Recognition of a Pyrobaculum Thioesterase Domain-Containing Protein by a Helical Minibinder

The target was a thioesterase domain-containing protein from the archaeon Pyrobaculum; the sequence shown may be one domain of it. Thioesterases cleave thioester bonds. Throughout this document, structures and binding effects alike are computed inferences, not laboratory observations.

Target sequence: MNLPLDEYTKLLGAEVHEVKPGYAVVKARAPDSACNFNGVVHGGYIFSLADIAFAYASNAGGRMALALDMYISYRKALKPGKLVEAVAREVQRSGRTALYTIEVCSEGELIAYVSATVYLLDKEPGAPCN

The site combined a greasy strand surface with a polar rim. Leu66, Ala67, Leu68, Thr97 and Tyr119 lay in strands, while Met64, Arg96, Leu121, Asp122 and Lys123 lay in loops. The rim thus offered two positive charges, Arg96 and Lys123, and one negative, Asp122.

The binder was a 78-residue helical minibinder.

Starting binder sequence: SEVVISEDEFRRHLARYRETGDAEEARAYIDEKVPALVERARAKPKYRGLVGIIDAVADMPPEQALIDLRGMSVELAQ

Backbone model:
């Protein structure tokens, strides 16, 4: 299933690559606007890239997937201007839930590691907000 | 564990909605069951995130809501 580029992904200037059931790659260059007052990229920006990869990967299998939980471990500070890649992979599926890992990397180094779970609805993705 | 929405109840309310289009009856049944689903979800660490999903699903058109809330009821009974 082809998922459209959503407005939040556009807002962050992120590119979505290699989307297939259970897998997605998101790439971005961390903008100056993502910088916190300590001169490093905001943890919320990093989390958002991971969440976008997770959303595309988990929704690519034909069923709407909504997040139950996400846990992020920040491993290394990131400077603005760096290329960043978030890779989401399904690691387990059980009933109506699926467990994912999302690794956020820059220049071969792990920036953040995410463990996340979706609940799968009996409904196709992309339903409009009504 | 006991299911909040039994298979018999699910079949009856789904069939009634499909046959009659009685959205008020379906809404009343859905609204009756939501609190028990939420309580079950809160009680299980794996499913705490389902609380917000239950609310969103309950607001969907009745056929879709019944189908997905039944699925949640089965999942929460495990």

In the starting model, helix 3 of the binder supplied Leu50 against target Leu68 and Tyr119, Ile53 against Leu66, and Val57 against Leu121. Met60, in the following loop, covered Lys123. On helix 4, the side chains of Gln64 and Asp68 hydrogen-bonded to the backbone of Asp122, while the backbones of Gly71 and Met72 hydrogen-bonded to Arg96 and Tyr119. Each variant below carried its swaps on the incumbent, the best design so far.

1. The first variant was E75T. Glu75, on helix 4 of the binder, made only glancing contact with target residues Ser94, Gly95, Arg96, Thr97 and Tyr119. Following E75T, the target was predicted to be bound less well than by the incumbent, which was kept. The model did not place Thr75 confidently, so its contacts could not be read. A plausible reason is the loss of a negative charge near Arg96.

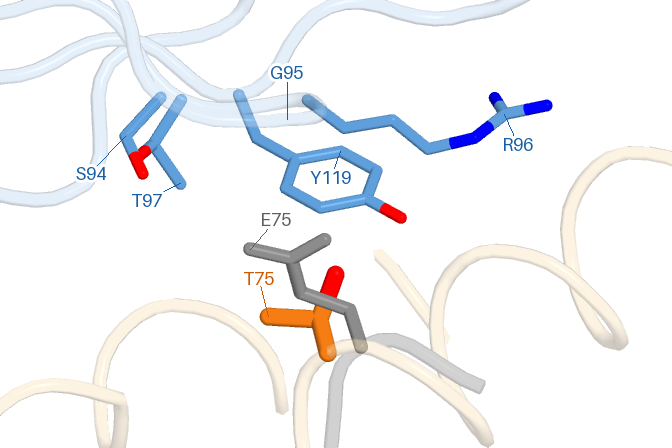
E75T, with the old side chain in gray, the new one in orange and target residues, including Arg96 and Tyr119, in blue. Only one of the repeated predictions is pictured each time, with dashes for its possible hydrogen bonds; some don't hold up in repeat predictions, and the text doesn't count them.

2. The next variant, E75D, changed the same residue, Glu75, with its light contacts around Arg96 and Tyr119. Taken alone, the swap was predicted to bind the target more tightly than the incumbent, and it was carried forward. Asp75 packed against Arg96 and Tyr119, formed a salt bridge with Arg96 and hydrogen-bonded to Tyr119, although Asp68 lost its packing on Asp122. The shorter acid probably kept the useful charge while fitting the site better.

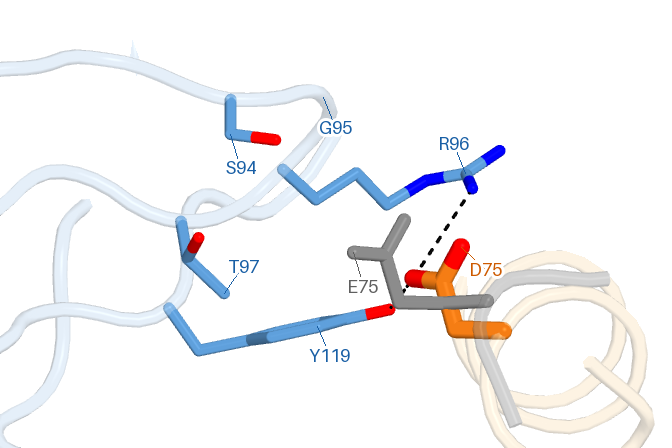
E75D beside target residues Arg96 and Tyr119, with Ser94, Gly95 and Thr97 nearby.

3. This variant combined G49L + I67F + D75Q. Gly49 on helix 3 grazed target Leu68, Ile67 on helix 4 grazed Asp122, and Asp75 held its salt bridge to Arg96 and hydrogen bond to Tyr119. With all three swaps, the binder was expected to rank far below the incumbent, which stayed in place. None of the new side chains was placed confidently. Glutamine cannot supply the charge for the Arg96 salt bridge, which may have contributed, but the three effects cannot be separated.

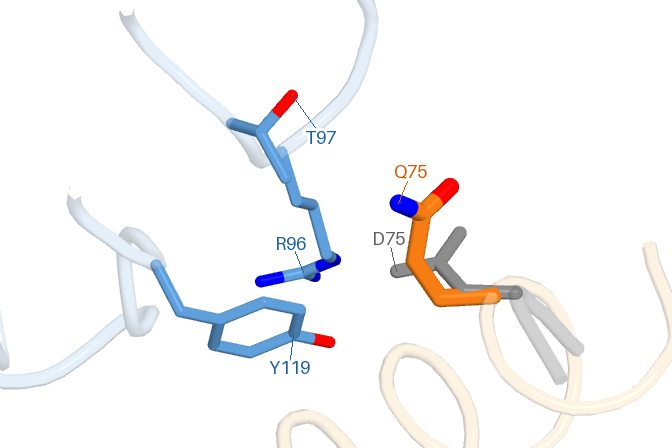
D75Q beside target residues Arg96, Thr97 and Tyr119.

4. In M60E, the swap fell in the loop between helices 3 and 4, where Met60 packed on target Lys123. Following M60E, the target was predicted to be bound less well than by the incumbent, which was retained. Glu60 did form a salt bridge with Lys123, but Gln64 lost its packing on that same lysine. The new charge pair apparently did not repay the lost nonpolar contact.

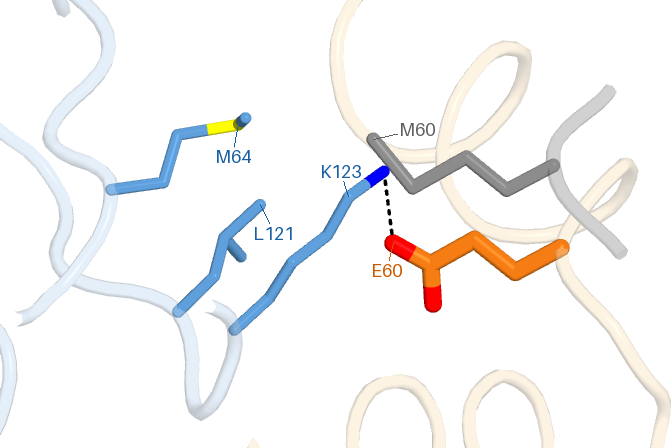
M60E beside target residues Met64, Leu121 and Lys123.

5. The variant L50I altered helix 3 at Leu50, which packed on target Leu68 and Tyr119. Taken alone, the swap was predicted to bind the target far less tightly than the incumbent, which was kept. Ile50 was not placed confidently, so no contacts explain the drop. Since the two side chains are equally large and greasy, their difference in shape is the likeliest cause.

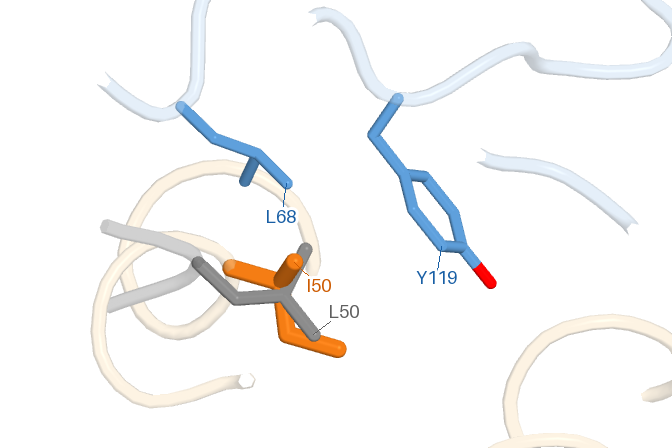
L50I beside target residues Leu68 and Tyr119.

6. D68N changed a helix 4 residue that packed on target Leu121 and whose side chain hydrogen-bonded to the backbone of Asp122. Asp68 also placed its negative charge close to that of Asp122. With D68N, the binder was expected to rank above the incumbent, and the swap was carried forward. Asn68 kept the hydrogen bond and packed on both Leu121 and Asp122. Relief of the repulsion between like charges probably accounts for the gain.

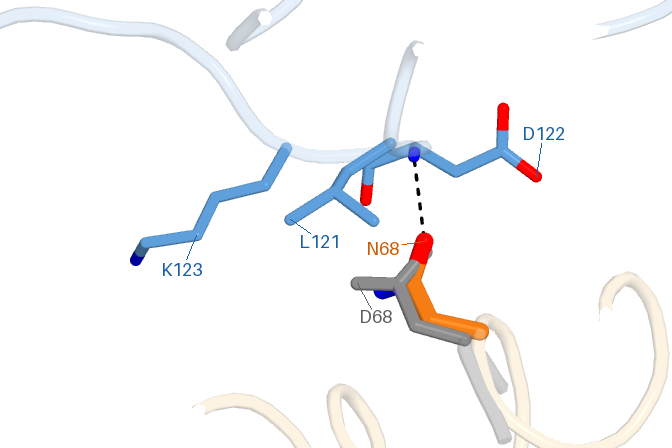
D68N beside target residues Leu121, Asp122 and Lys123.

7. L50I appeared again, now on an incumbent carrying Asp75 and Asn68. Leu50 still packed on target Leu68 and Tyr119. Following the swap, the target was predicted to be bound far less well than by the incumbent, which was unchanged. Ile50 was now placed, and it touched the same two residues; Ile53 gained packing on Tyr119, while the backbone hydrogen bond from Gly71 to Arg96 disappeared. That loss seems small for so large a drop, so the altered side-chain shape remains only a probable cause.

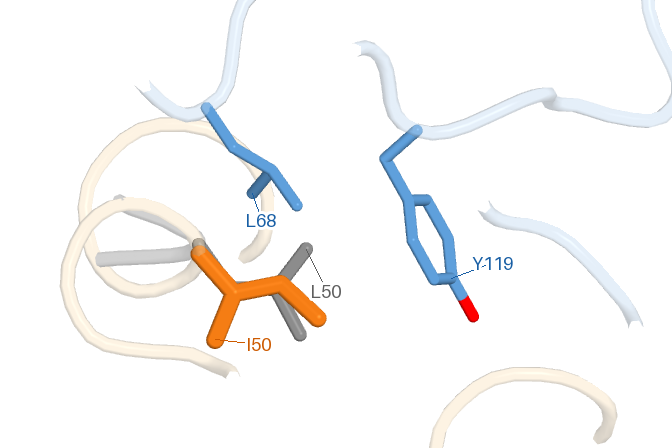
L50I in the later background, beside target residues Leu68 and Tyr119.

8. The variant G49W put the largest natural side chain where Gly49, on helix 3, had lightly touched target Ala67 and Leu68. Taken alone, the swap was predicted to bind the target far less tightly than the incumbent, which was kept. Trp49 had no confident placement. Its bulk was probably too great for a position that had held no side chain.

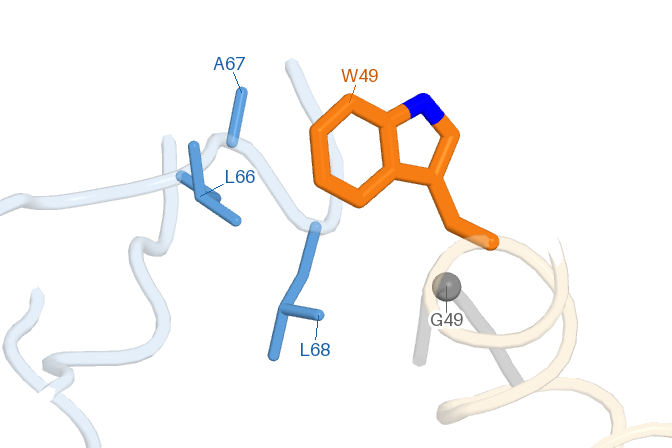
G49W beside target residues Leu66, Ala67 and Leu68.

9. Q64L removed a polar side chain from helix 4. Gln64 had hydrogen-bonded to the backbone of target Asp122 and packed on Lys123. With Q64L, the binder was expected to rank alongside the incumbent, and the swap was not adopted. Leu64 made only light contact with Asp122 and Lys123. The contacts do not show why losing the hydrogen bond cost so little.

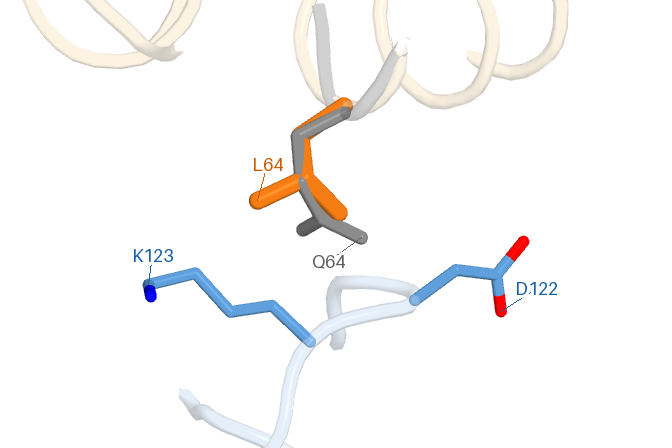
Q64L beside target residues Asp122 and Lys123.

10. A56I enlarged a helix 3 residue, Ala56, that had no steady contact with the target. Following A56I, the target was predicted to be bound better than by the incumbent, and the swap was carried forward. Ile56 packed on Leu66. The likely benefit was extra nonpolar contact with the greasy strand surface.

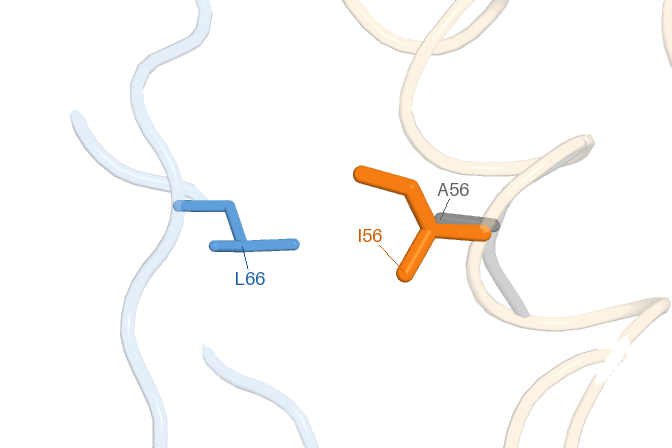
A56I beside target residue Leu66.

11. In K46R, one positively charged side chain replaced another in the loop before helix 3. Lys46 had lightly touched target Leu68 and Thr97. Taken alone, the swap was predicted to bind the target about as tightly as the incumbent, and it was not adopted. Arg46 kept only a light touch on Leu68. With the charge unchanged and the contacts weak on both sides, a small effect is unsurprising.

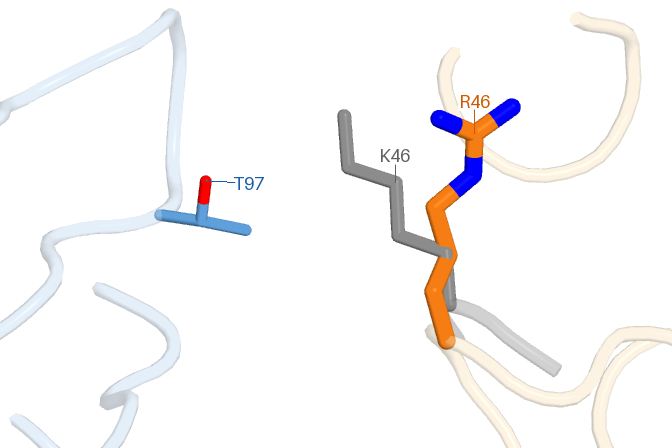
K46R beside target residue Thr97.

12. M60Q returned to the loop methionine that packed on target Lys123. With M60Q, the binder was expected to rank far below the incumbent, which stayed in place. Gln60 made only light contact with Leu121 and Lys123. A polar side chain probably replaced the nonpolar contact of methionine poorly, in keeping with the weaker result for Glu60.

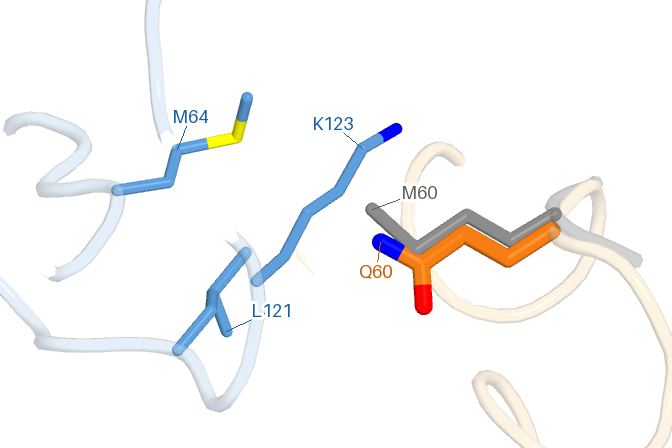
M60Q beside target residues Met64, Leu121 and Lys123.

13. This variant joined Y47I + M72E + V74I. Tyr47, in the loop before helix 3, lightly touched target Thr97 and Tyr119; on helix 4, Met72 packed on Tyr119 and Val74 lightly touched Arg96. Following these swaps, the target was predicted to be bound far less well than by the incumbent, which was kept. Ile47 packed on Leu68, Glu72 still packed on Tyr119, and Ile74 had no steady contact. Ile53 gained packing on Leu68 and Tyr119, and Gln64 a hydrogen bond to Lys123, but Arg96 lost both the Asp75 salt bridge and the Gly71 backbone hydrogen bond. Those losses may explain the decline, though no single swap can be blamed.

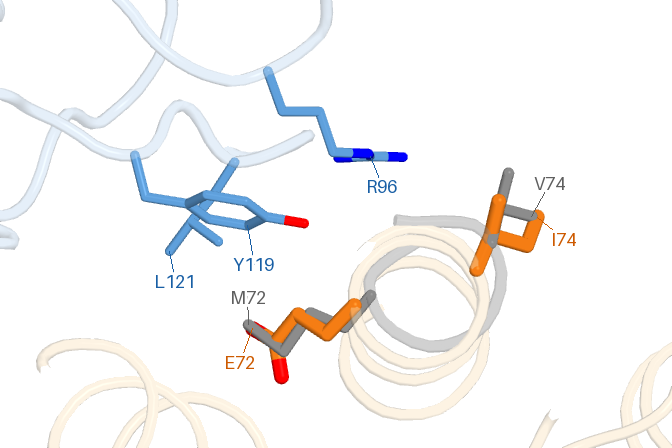
M72E and V74I beside target residues Arg96, Tyr119 and Leu121.

14. E24A lay on helix 2, where Glu24 had no steady contact with the target. Taken alone, the swap was predicted to bind the target about as tightly as the incumbent, and it was not adopted. Ala24 made no steady contact either. The likely reason is simply that the position lies outside the interface.

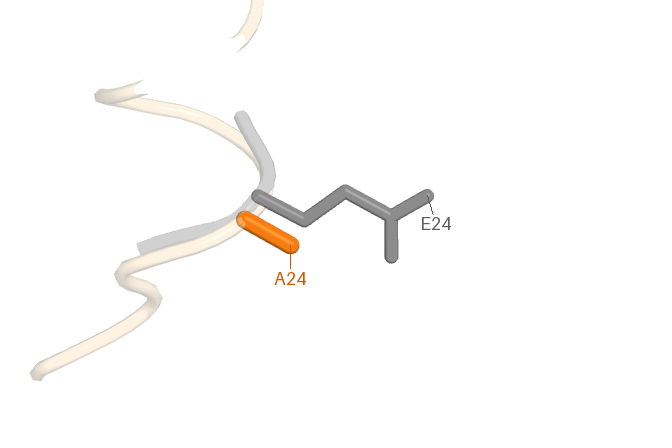
E24A, where no target residue is close enough to be drawn.

15. M72W replaced the helix 4 methionine that packed on target Tyr119. With M72W, the binder was expected to rank far below the incumbent, which was retained. Trp72 was not placed confidently. Although aromatic side chains often pair well, the larger, more rigid tryptophan probably did not fit here.

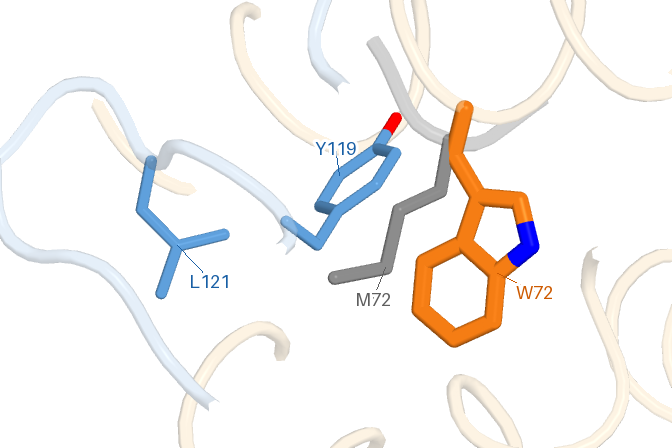
M72W beside target residues Tyr119 and Leu121.

16. This variant combined N68D + D75Q + A77Q on helix 4. Asn68 packed on target Leu121 and Asp122 and hydrogen-bonded to the backbone of Asp122; Asp75 bridged to Arg96 and hydrogen-bonded to Tyr119; Ala77 had no steady contact. Following the three swaps, the target was predicted to be bound far less well than by the incumbent, which was unchanged. Asp68 kept its earlier contacts and gained a salt bridge with Arg96, while Gln75 hydrogen-bonded to the backbone of Arg96 and packed on Thr97 and Tyr119. Gln77 touched nothing steadily. Elsewhere, Ile53 packed on Tyr119 and the Met72 backbone hydrogen-bonded to it, but the Gly71 backbone bond to Arg96 was lost. Loss of the Asp75 charge may have mattered, but the swaps were not separated.

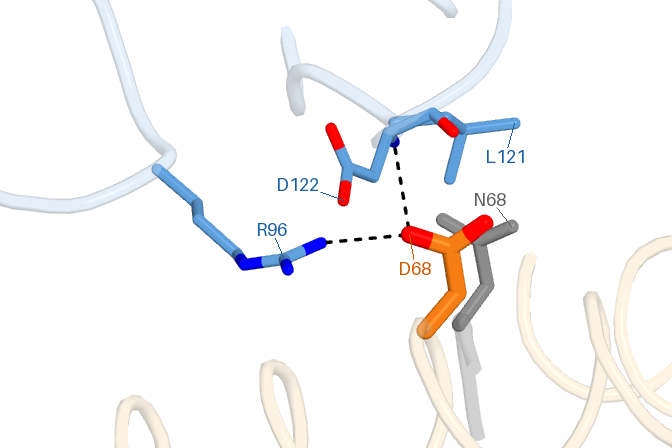
N68D beside target residues Arg96, Leu121 and Asp122.

17. Here V3P + K46R + V74E were combined. Val3, in a loop, had no steady contact with the target; Lys46 lightly touched Leu68 and Thr97; Val74 lightly touched Arg96. Taken together, the swaps were predicted to bind the target more tightly than the incumbent, and all three were carried forward. Pro3 still had no steady contact, Arg46 hydrogen-bonded to Thr97, and Glu74 formed a salt bridge with Arg96. The new charge pair is a plausible source of the gain, particularly as K46R alone had made little difference, but V74E was not tested by itself.

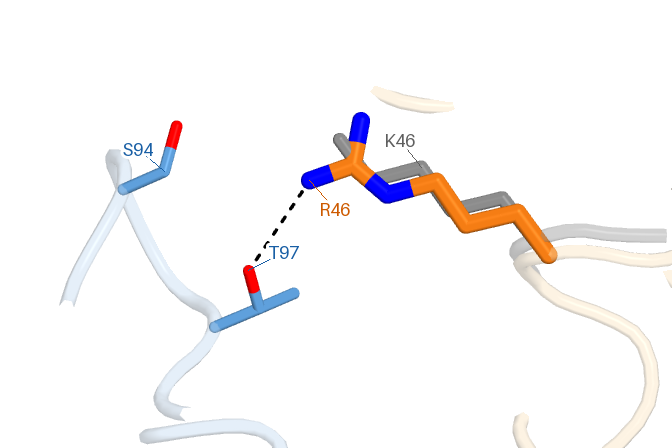
K46R beside target residues Ser94 and Thr97.

18. Y47F removed only a hydroxyl group from Tyr47, which packed on target Tyr119. With Y47F, the binder was expected to rank alongside the incumbent, and the swap was not adopted. Phe47 made light contact with Thr97 and Tyr119. The aromatic ring was retained, and the hydroxyl seems to have contributed little.

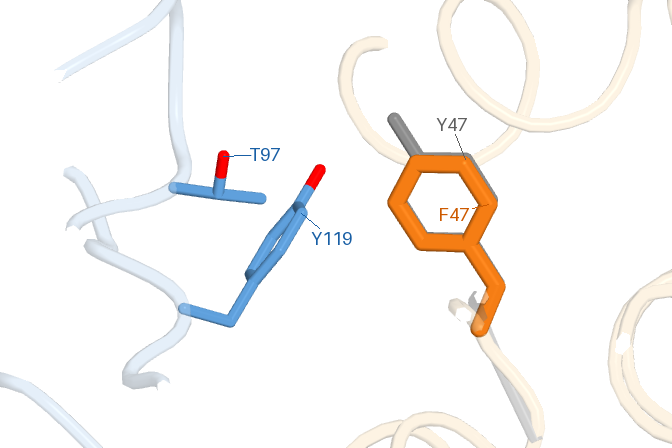
Y47F beside target residues Thr97 and Tyr119.

19. Q64D changed the helix 4 residue Gln64, which now hydrogen-bonded to target Lys123. Following Q64D, the target was predicted to be bound better than by the incumbent, and the swap was carried forward. Asp64 packed on Lys123 and formed a salt bridge with it, while Ile53 gained packing on Leu68. Pairing opposite charges probably served this position better than a neutral side chain.

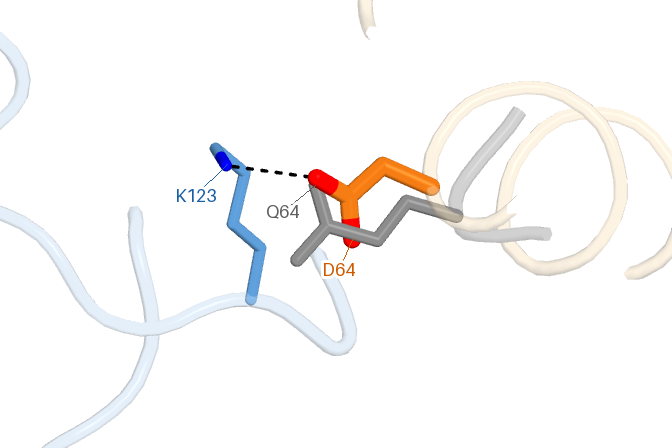
Q64D beside target residue Lys123.

The Q64D variant was the overall best. It combined V3P + K46R + A56I + Q64D + D68N + V74E + E75D and was predicted to bind far better than the starting design, with a confidently modelled interface.

Final binder sequence: SEPVISEDEFRRHLARYRETGDAEEARAYIDEKVPALVERARAKPRYRGLVGIIDIVADMPPEDALINLRGMSEDLAQ

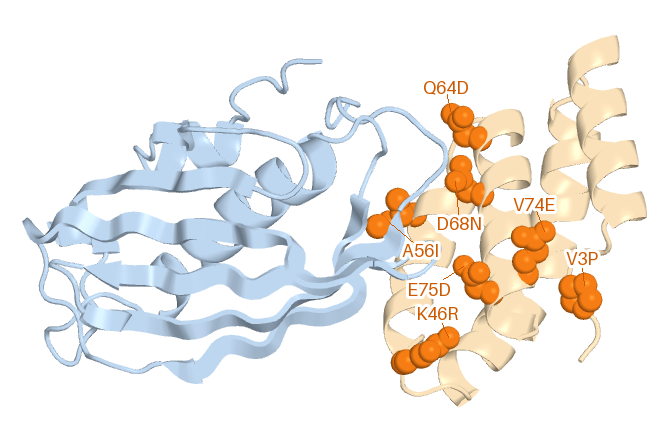
The whole final complex, with the target in pale blue, the binder in pale orange and the side chains that differ from the start as orange spheres.

The predictions favored a binder that matched the two halves of this site. Against the greasy strands, helix 3 needed nonpolar side chains: leucine at 50, where isoleucine fell far short twice, and isoleucine at 56, which reached Leu66. Ile53 and Val57 also lined this surface but were never varied. Position 49 favored glycine over tryptophan; leucine there was seen only in a failed combination.

Around the rim, charge had to be placed precisely. Aspartate at 75 suited Arg96 and Tyr119 better than glutamate, with threonine worse still; glutamine appeared only in unsuccessful combinations. Glutamate at 74 probably helped by engaging Arg96, although it arrived with two other swaps. Aspartate at 64 suited Lys123, yet glutamate at 60 did not, even with a salt bridge to the same lysine. Methionine was favored at 60 over both polar replacements.

Asparagine at 68 kept the hydrogen bond to the backbone of Asp122 without setting a second negative charge beside it. Methionine at 72 was favored over tryptophan, while glutamate there was tested only in company. Tyrosine and phenylalanine were nearly interchangeable at 47, and position 24, away from the target, mattered little. In the final model, binder Arg70 still sat near Arg96 of like charge, an unfavorable pairing left untested.

The predictions therefore advise well-shaped nonpolar side chains on the strands, acids at 64, 74 and 75 facing the basic residues, and a neutral hydrogen-bonding side chain beside Asp122. They caution against bulky aromatics at 49 and 72, polar side chains at 60, and the assumption that any new salt bridge will improve binding.